# Reshaping a minibinder against a Saccharibacteria protein

Our target was a pyridoxamine 5'-phosphate oxidase N-terminal domain-containing protein from Candidatus Saccharibacteria, and the sequence here may be just one domain of it. The site combined a helical surface rich in charged side chains with neighbouring loops and a piece of strand.

Here is the target: MTHEQIAREVLSANTYMTLATVNTDGQPWGTPVHFAHDEQYVYWMSELTAQHSQNLAANDKLFVTVFDAGQSVSELAQRRCVYIQTRGEQVSGDDELAAREVFADKFGDEDNRRVSEWQYYRAKLGKIDETKSDEQRVYFNES

And here is the starting minibinder, 64 residues long: GKYRYYLFEVKVDKDEDADDFKAALEEIADLIREADPDAFVEVKKFELNGEEYVQLFVRIRRKR

Every structure and binding effect you will meet was inferred by computation, and none was measured.

The binder initially faced the target with three strands. The first presented Y3, Y5, L7 and E9, the second E42, K44, F46, E47 and L48, and the third Q55 and F57. At each step, a script mutated the best design so far, which I'll call the incumbent. Mutations always refer to the binder.

## Step 1: F40K/E42A/F46Y/E47D

Following F40K/E42A/F46Y/E47D, predicted affinity decreased relative to the starting design. Binder E42 had formed a salt bridge with target R100, while binder F46 had rested against target S92 and Q119. Alanine cannot pair with arginine, which was one plausible cost. But four positions changed together and the variant could not be placed reliably, so we cannot single one out. The starting design stayed.

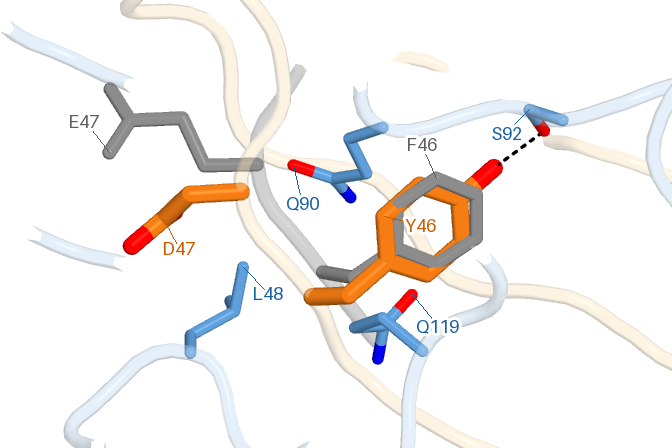
F46Y and E47D are shown near target Q90, S92 and Q119, with old side chains gray, new ones orange and target residues blue. Dashes in these pictures mark polar contacts in a single prediction; some don't hold up in repeat predictions, and the text doesn't count them.

## Step 2: K14P/D30A/D38K/L48Y

The predicted effect of K14P/D30A/D38K/L48Y on binding was strongly negative. Of these binder residues, only L48 had touched the target consistently, at Q90. The other three mutations might have acted through the binder's fold or overall charge, but with no dependable model of the complex, the contacts left the loss unexplained. The set was dropped.

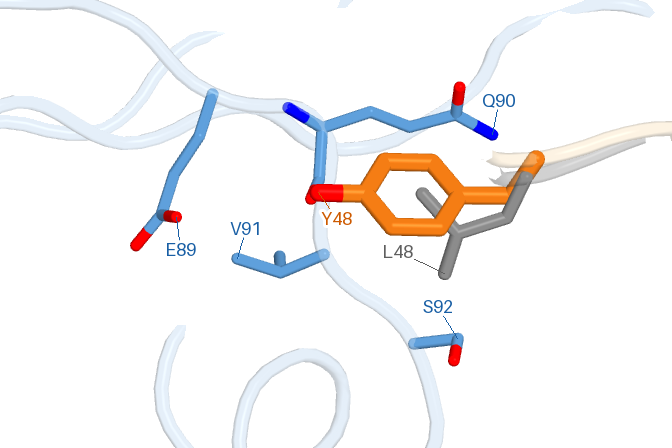
L48Y is shown beside target Q90, V91 and S92, with the variant laid onto the incumbent's pose.

## Step 3: Y3F/F40H/K44E/E47R

Once Y3F/F40H/K44E/E47R was introduced, the modelled interaction weakened sharply. Consider what binder K44 had been doing: it formed a salt bridge with target E96 and hydrogen-bonded to target Q119 and the backbone of W118. Glutamate there would face E96 with the same charge and lack lysine's hydrogen-bond donor. That made K44E a reasonable suspect, though the rejected variant's geometry remained uncertain.

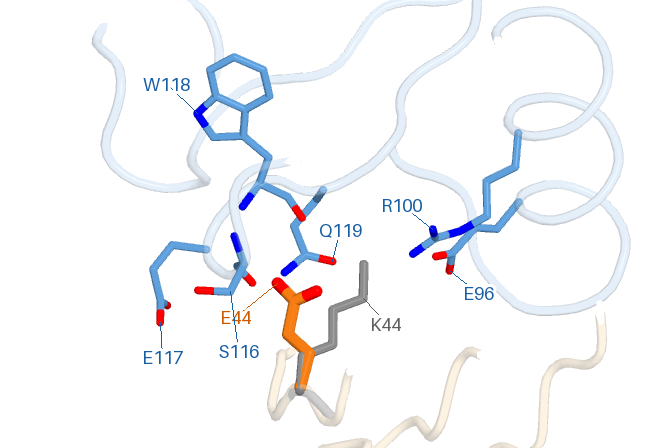
K44E is overlaid on the incumbent's pose among target E96, R100, W118 and Q119.

## Step 4: Y3H/L7I/E42N/F46I

Y3H/L7I/E42N/F46I was predicted to be highly detrimental to binding. In the incumbent, binder Y3 lay against target D109, and binder L7 against target G93, E96 and L97. On the second strand, the mutations removed both the charge facing target R100 and the ring beside target S92 and Q119. No convincing arrangement emerged to tell us which change mattered, and none was kept.

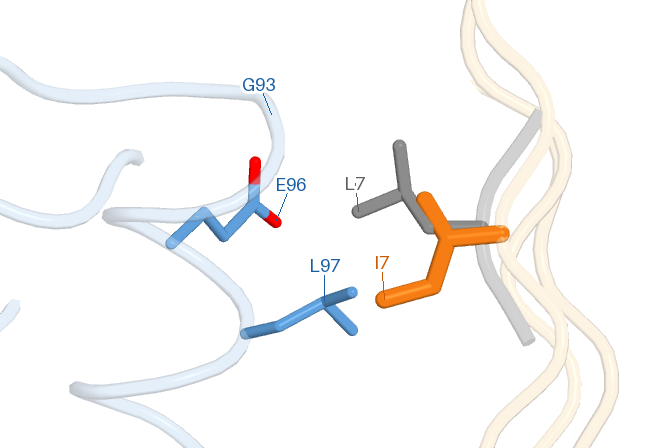
L7I is superimposed on the incumbent's pose near target G93, E96 and L97.

## Step 5: L7F

With L7F alone, computed affinity fell far below the incumbent's. The leucine had sat against target G93, E96 and L97, around the beginning of a helix. Phenylalanine is also hydrophobic, but its ring is larger and rigid. I would infer a shortage of room, although the variant's placement was too uncertain to show a clash. Leucine stayed.

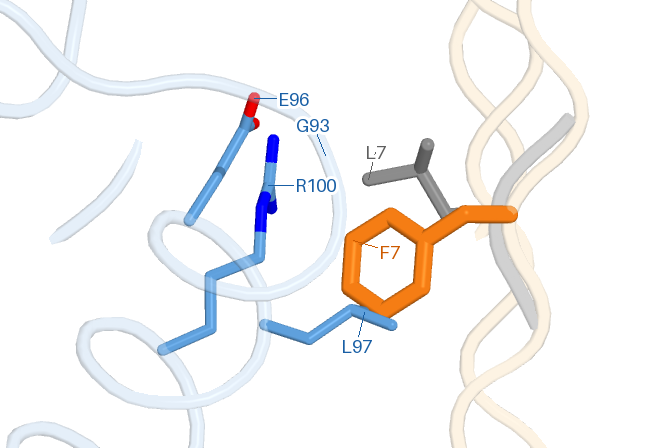
L7F is laid onto the incumbent's pose beside target G93, E96, L97 and R100.

## Step 6: K44N/E47M/L48Y/F57Y

K44N/E47M/L48Y/F57Y had a negative effect on predicted binding. Asparagine lacks the reach and charge with which binder K44 had engaged target E96. Tyrosine also added a hydroxyl where binder F57 had leaned on target L97 and R100. Either might have hurt, but the new contacts could not be established, and the incumbent held.

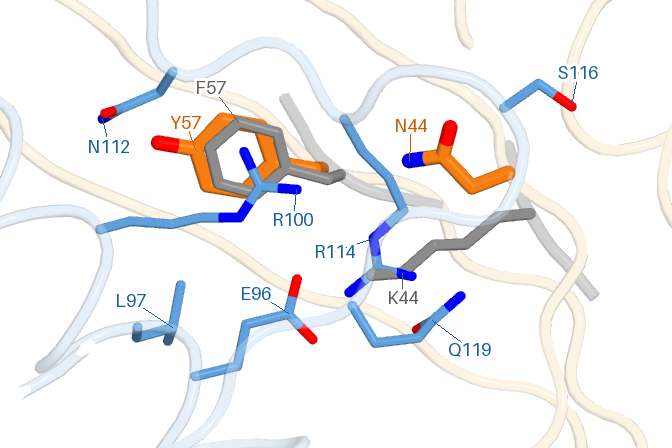
K44N and F57Y appear with target E96, L97, R100 and Q119.

## Step 7: Y3K

Once Y3K was in place, the predicted interaction strengthened. The tyrosine had touched target D109, whereas the lysine found no lasting partner. The gains came next door: binder R4 formed a salt bridge with D109, and binder Y5 settled against target R100. Perhaps the strand shifted, or the added positive charge suited this acidic surface. The Y3K design became the incumbent.

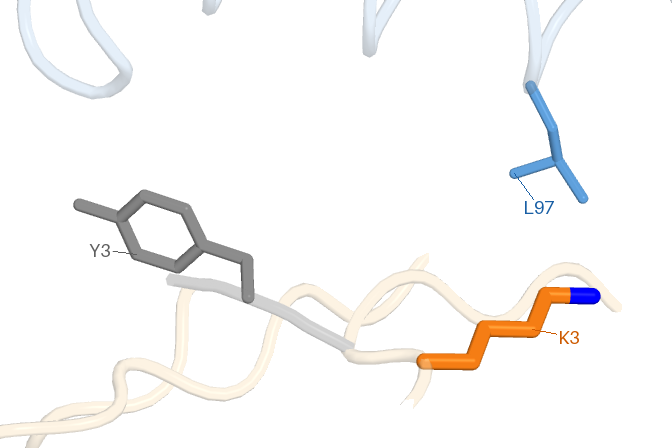
Y3K is shown with target L97, the old binder laid onto the new pose.

## Step 8: E42D/K44Q/L48V/F57Y

Relative to the new incumbent, E42D/K44Q/L48V/F57Y was expected to be very damaging to binding. Aspartate shortened the binder's reach toward target R100, and glutamine removed the charge facing target E96. Two neighbouring salt bridges were thus plausibly disturbed at once, though no trustworthy structure confirmed it. The variant was set aside.

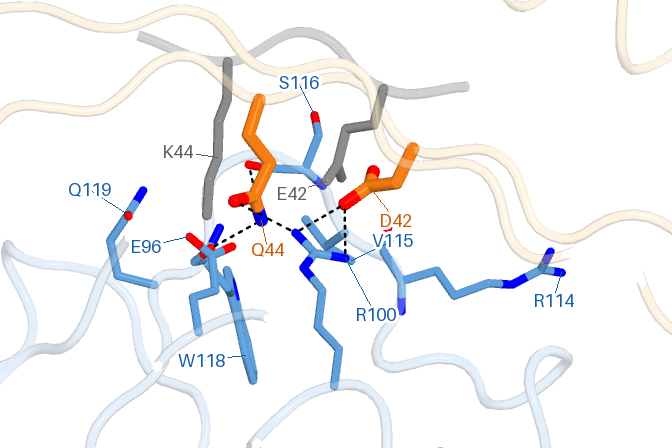
K44Q and E42D appear near target E96, R100, W118 and Q119.

## Step 9: E9Q

Following E9Q, predicted affinity decreased. Binder E9 had hydrogen-bonded to target S92 and the backbone of G93, while sitting near the like charge of target E96. Glutamine removed that repulsion and kept the S92 bond, but lost the one to G93. The contacts alone did not settle why the balance was unfavorable here, and the incumbent kept its glutamate.

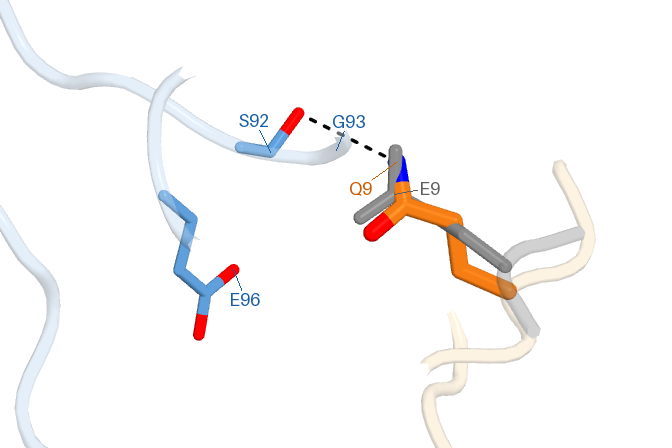
E9Q is shown beside target S92, G93 and E96.

## Step 10: L48Y

The computed effect of L48Y on binding was negative. On the second strand, leucine had touched only target Q90, while tyrosine spread across Q90, V91 and S92. Meanwhile, binder E9 lost its hydrogen bond to S92. The ring and the glutamate may have competed for the same stretch of target loop. The mutation was not retained.

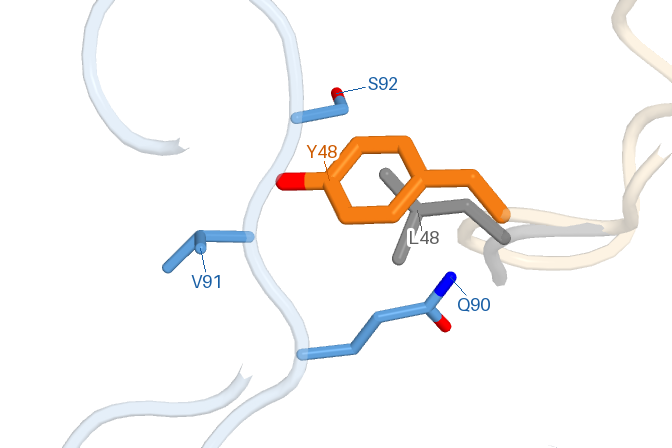
L48Y is shown against target Q90, V91 and S92.

## Step 11: G1S/Y5L/L7I/E47L

Once G1S/Y5L/L7I/E47L was introduced, the modelled interaction strengthened. Binder L5 kept the packing against target R100 and E101, despite giving up tyrosine's hydrogen bond to target D109. Binder I7 touched target G93 as well as E96 and L97, and binder E9 gained packing against target S92.

Binder L47 preserved the hydrogen bond to target Q90, understandably, since that bond used the binder's backbone. Binder S1 had no regular partner. No single mutation could claim the credit, and all four went forward.

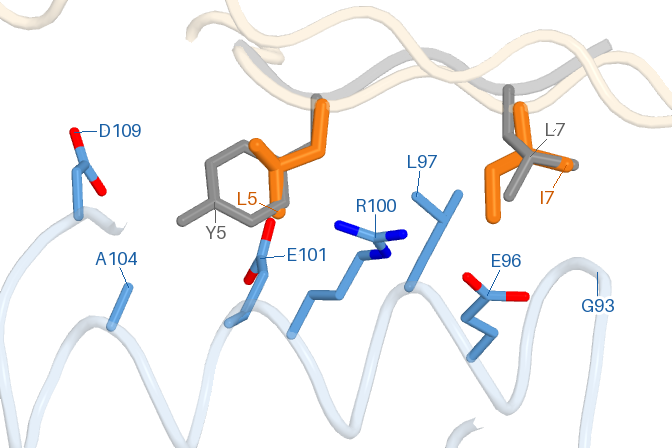
Y5L and L7I appear with target G93, E96, L97, R100, E101 and D109.

## Step 12: Y6L/F40Y/K44R/R61H

Y6L/F40Y/K44R/R61H was predicted to be severely detrimental to binding. Binder Y6 and F40 had only grazed the target, but binder R61 had formed a salt bridge with target D111, which histidine would struggle to maintain. Arginine preserved the charge at binder position 44, yet its broad tip may have fitted poorly near target E96 and R100. The binding geometry was unresolved, and the incumbent remained.

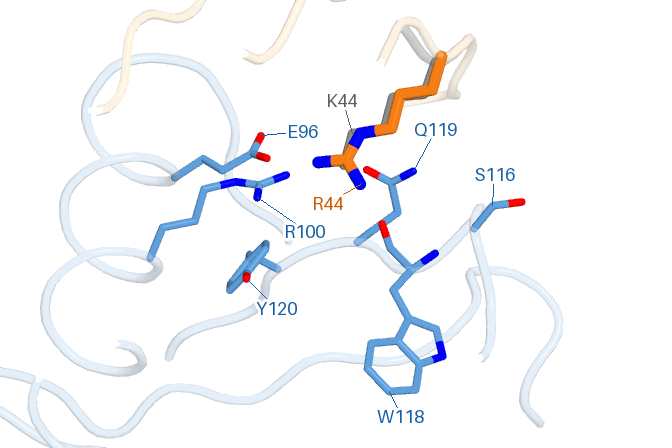
K44R is overlaid on the incumbent's pose near target E96, R100, W118 and Q119.

## Step 13: K3Y

After K3Y, computed affinity dropped steeply. This restored the starting residue at a position where lysine had no persistent target contact. There was therefore no direct bond to lose, and the variant could not be positioned with confidence, so the contacts offered no explanation. Lysine stayed.

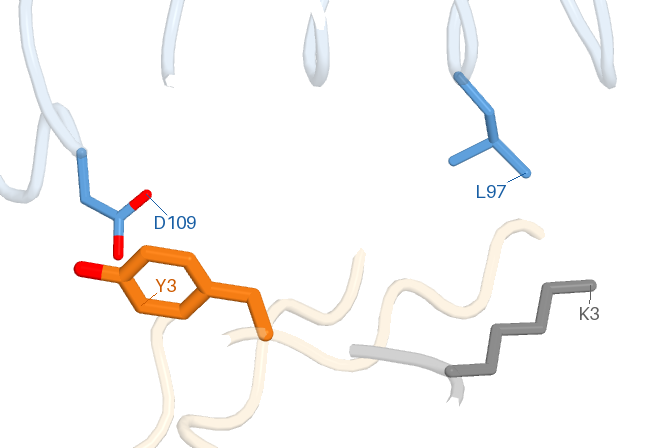
K3Y is laid onto the incumbent's pose with target L97 and D109.

## Step 14: E9Q

On this incumbent, the predicted effect of E9Q on binding was strongly negative. This time glutamine kept both hydrogen bonds, to target S92 and G93, so losing the G93 bond could not be a general explanation. What disappeared was the packing against S92, along with binder K44's bond to the backbone of target W118. That suggested a shift extending to the second strand, and the variant was discarded.

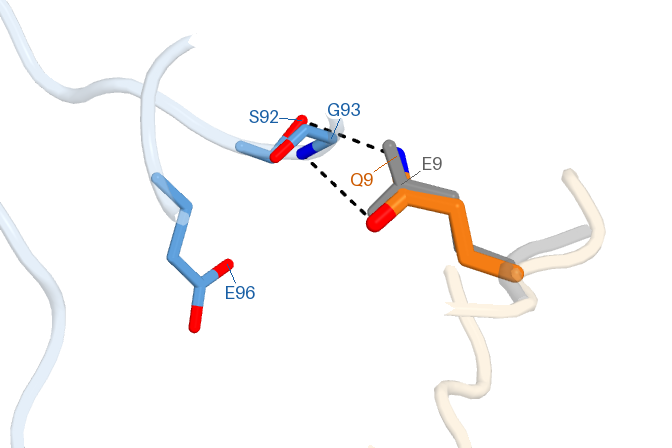
E9Q appears with target S92, G93 and E96.

## Step 15: K3Y/I7L/E9Q/L48Y

Once K3Y/I7L/E9Q/L48Y was introduced, the predicted interaction strengthened, and all four mutations were carried forward. Binder Y3 now lay against target A104 and G108, and binder L7 against target E96 and L97. Binder Y48 covered target Q90, V91 and S92, while binder Q9 held its hydrogen bond to S92.

Elsewhere, binder S1 engaged target E101 and D105, and binder F40 reached target N112. Among the losses were binder R4's salt bridge with target D109 and binder F46's contact with target S92.

Remember that K3Y, E9Q and L48Y had each lost on their own. Perhaps glutamine shared the loop with tyrosine more easily than glutamate did, but no variant isolated that pairing.

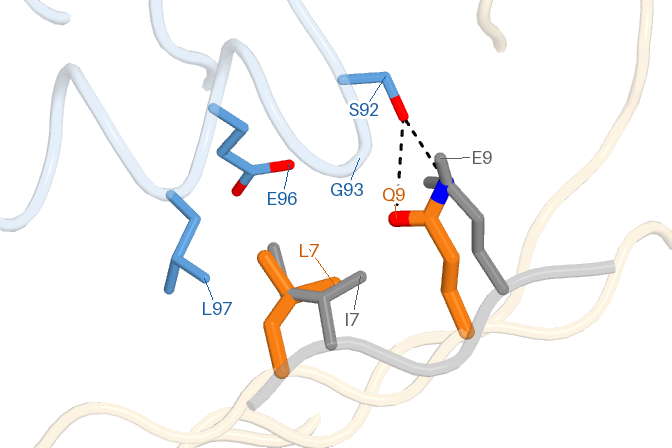
I7L and E9Q are shown beside target S92, G93, E96 and L97.

## Step 16: S1Y/Y3R/Y48D/F57W

S1Y/Y3R/Y48D/F57W was expected to harm binding greatly. It replaced the small serine bonded to target D105, removed the rings lying against target A104 and V91, and enlarged the ring beside target R100. Any of these could have spoiled the fit, and the model was too uncertain to distinguish them. The incumbent stood.

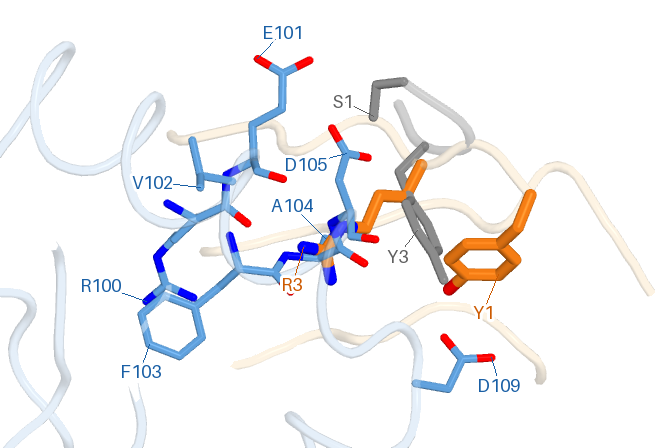
Y3R and S1Y are superimposed on the incumbent's pose near target E101, A104, D105 and D109.

## Step 17: E42M/K44L/F46W/Y48L

Following E42M/K44L/F46W/Y48L, predicted affinity decreased sharply. Methionine and leucine could not reproduce the salt bridges to target R100 and E96. The ring beside target Q119 also grew, while the one covering target Q90 through S92 vanished. Lost charge pairing was a plausible cause, though no reliable complex emerged, and the set was rejected.

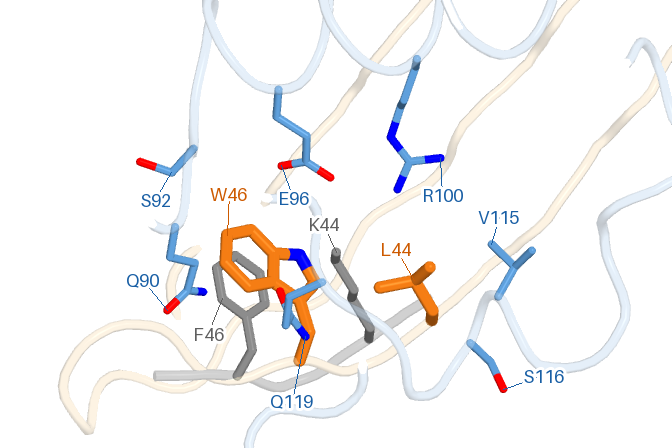
K44L and F46W appear among target S92, E96, R100 and Q119.

## What this target wants from a binder

The best design came from step 15, with far better predicted binding than the start and a confidently modelled interface. Its net changes were G1S/Y5L/E9Q/E47L/L48Y.

Here is its sequence: SKYRLYLFQVKVDKDEDADDFKAALEEIADLIREADPDAFVEVKKFLYNGEEYVQLFVRIRRKR

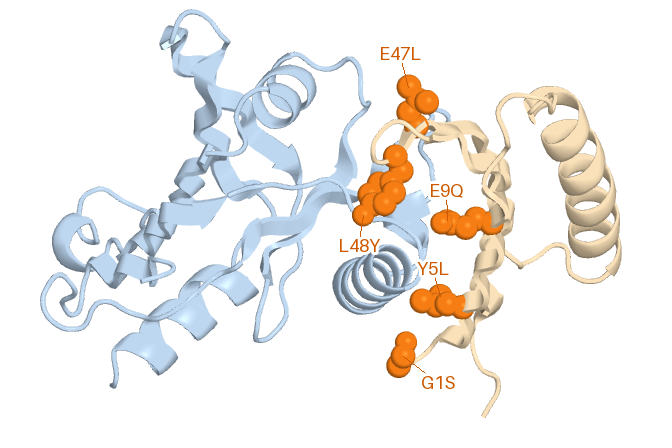
The final complex is shown with the target pale blue, the binder pale orange and side chains differing from the start as orange spheres.

The predictions favored complementary charges at the centre: binder E42 facing target R100, and binder K44 facing target E96, with binder Q55 hydrogen-bonding to both target residues. Around them, they favored binder leucines at positions 5 and 7 along the target helix, with isoleucine tolerated at 7, and phenylalanines at 46 and 57.

At the edges, the preferred design placed binder S1 by target D105, binder R59 and R61 by target D109, and the backbone of binder position 47 by target Q90. Binder Y3, Q9 and Y48 were favored in combination, alongside L7, so I would avoid installing them singly.

Finally, the predictions argued against phenylalanine at binder position 7 and against disturbing binder E42, K44, F46 or F57. Every variant altering any of those four lost, even with conservative replacements, although none of those mutations was tested alone.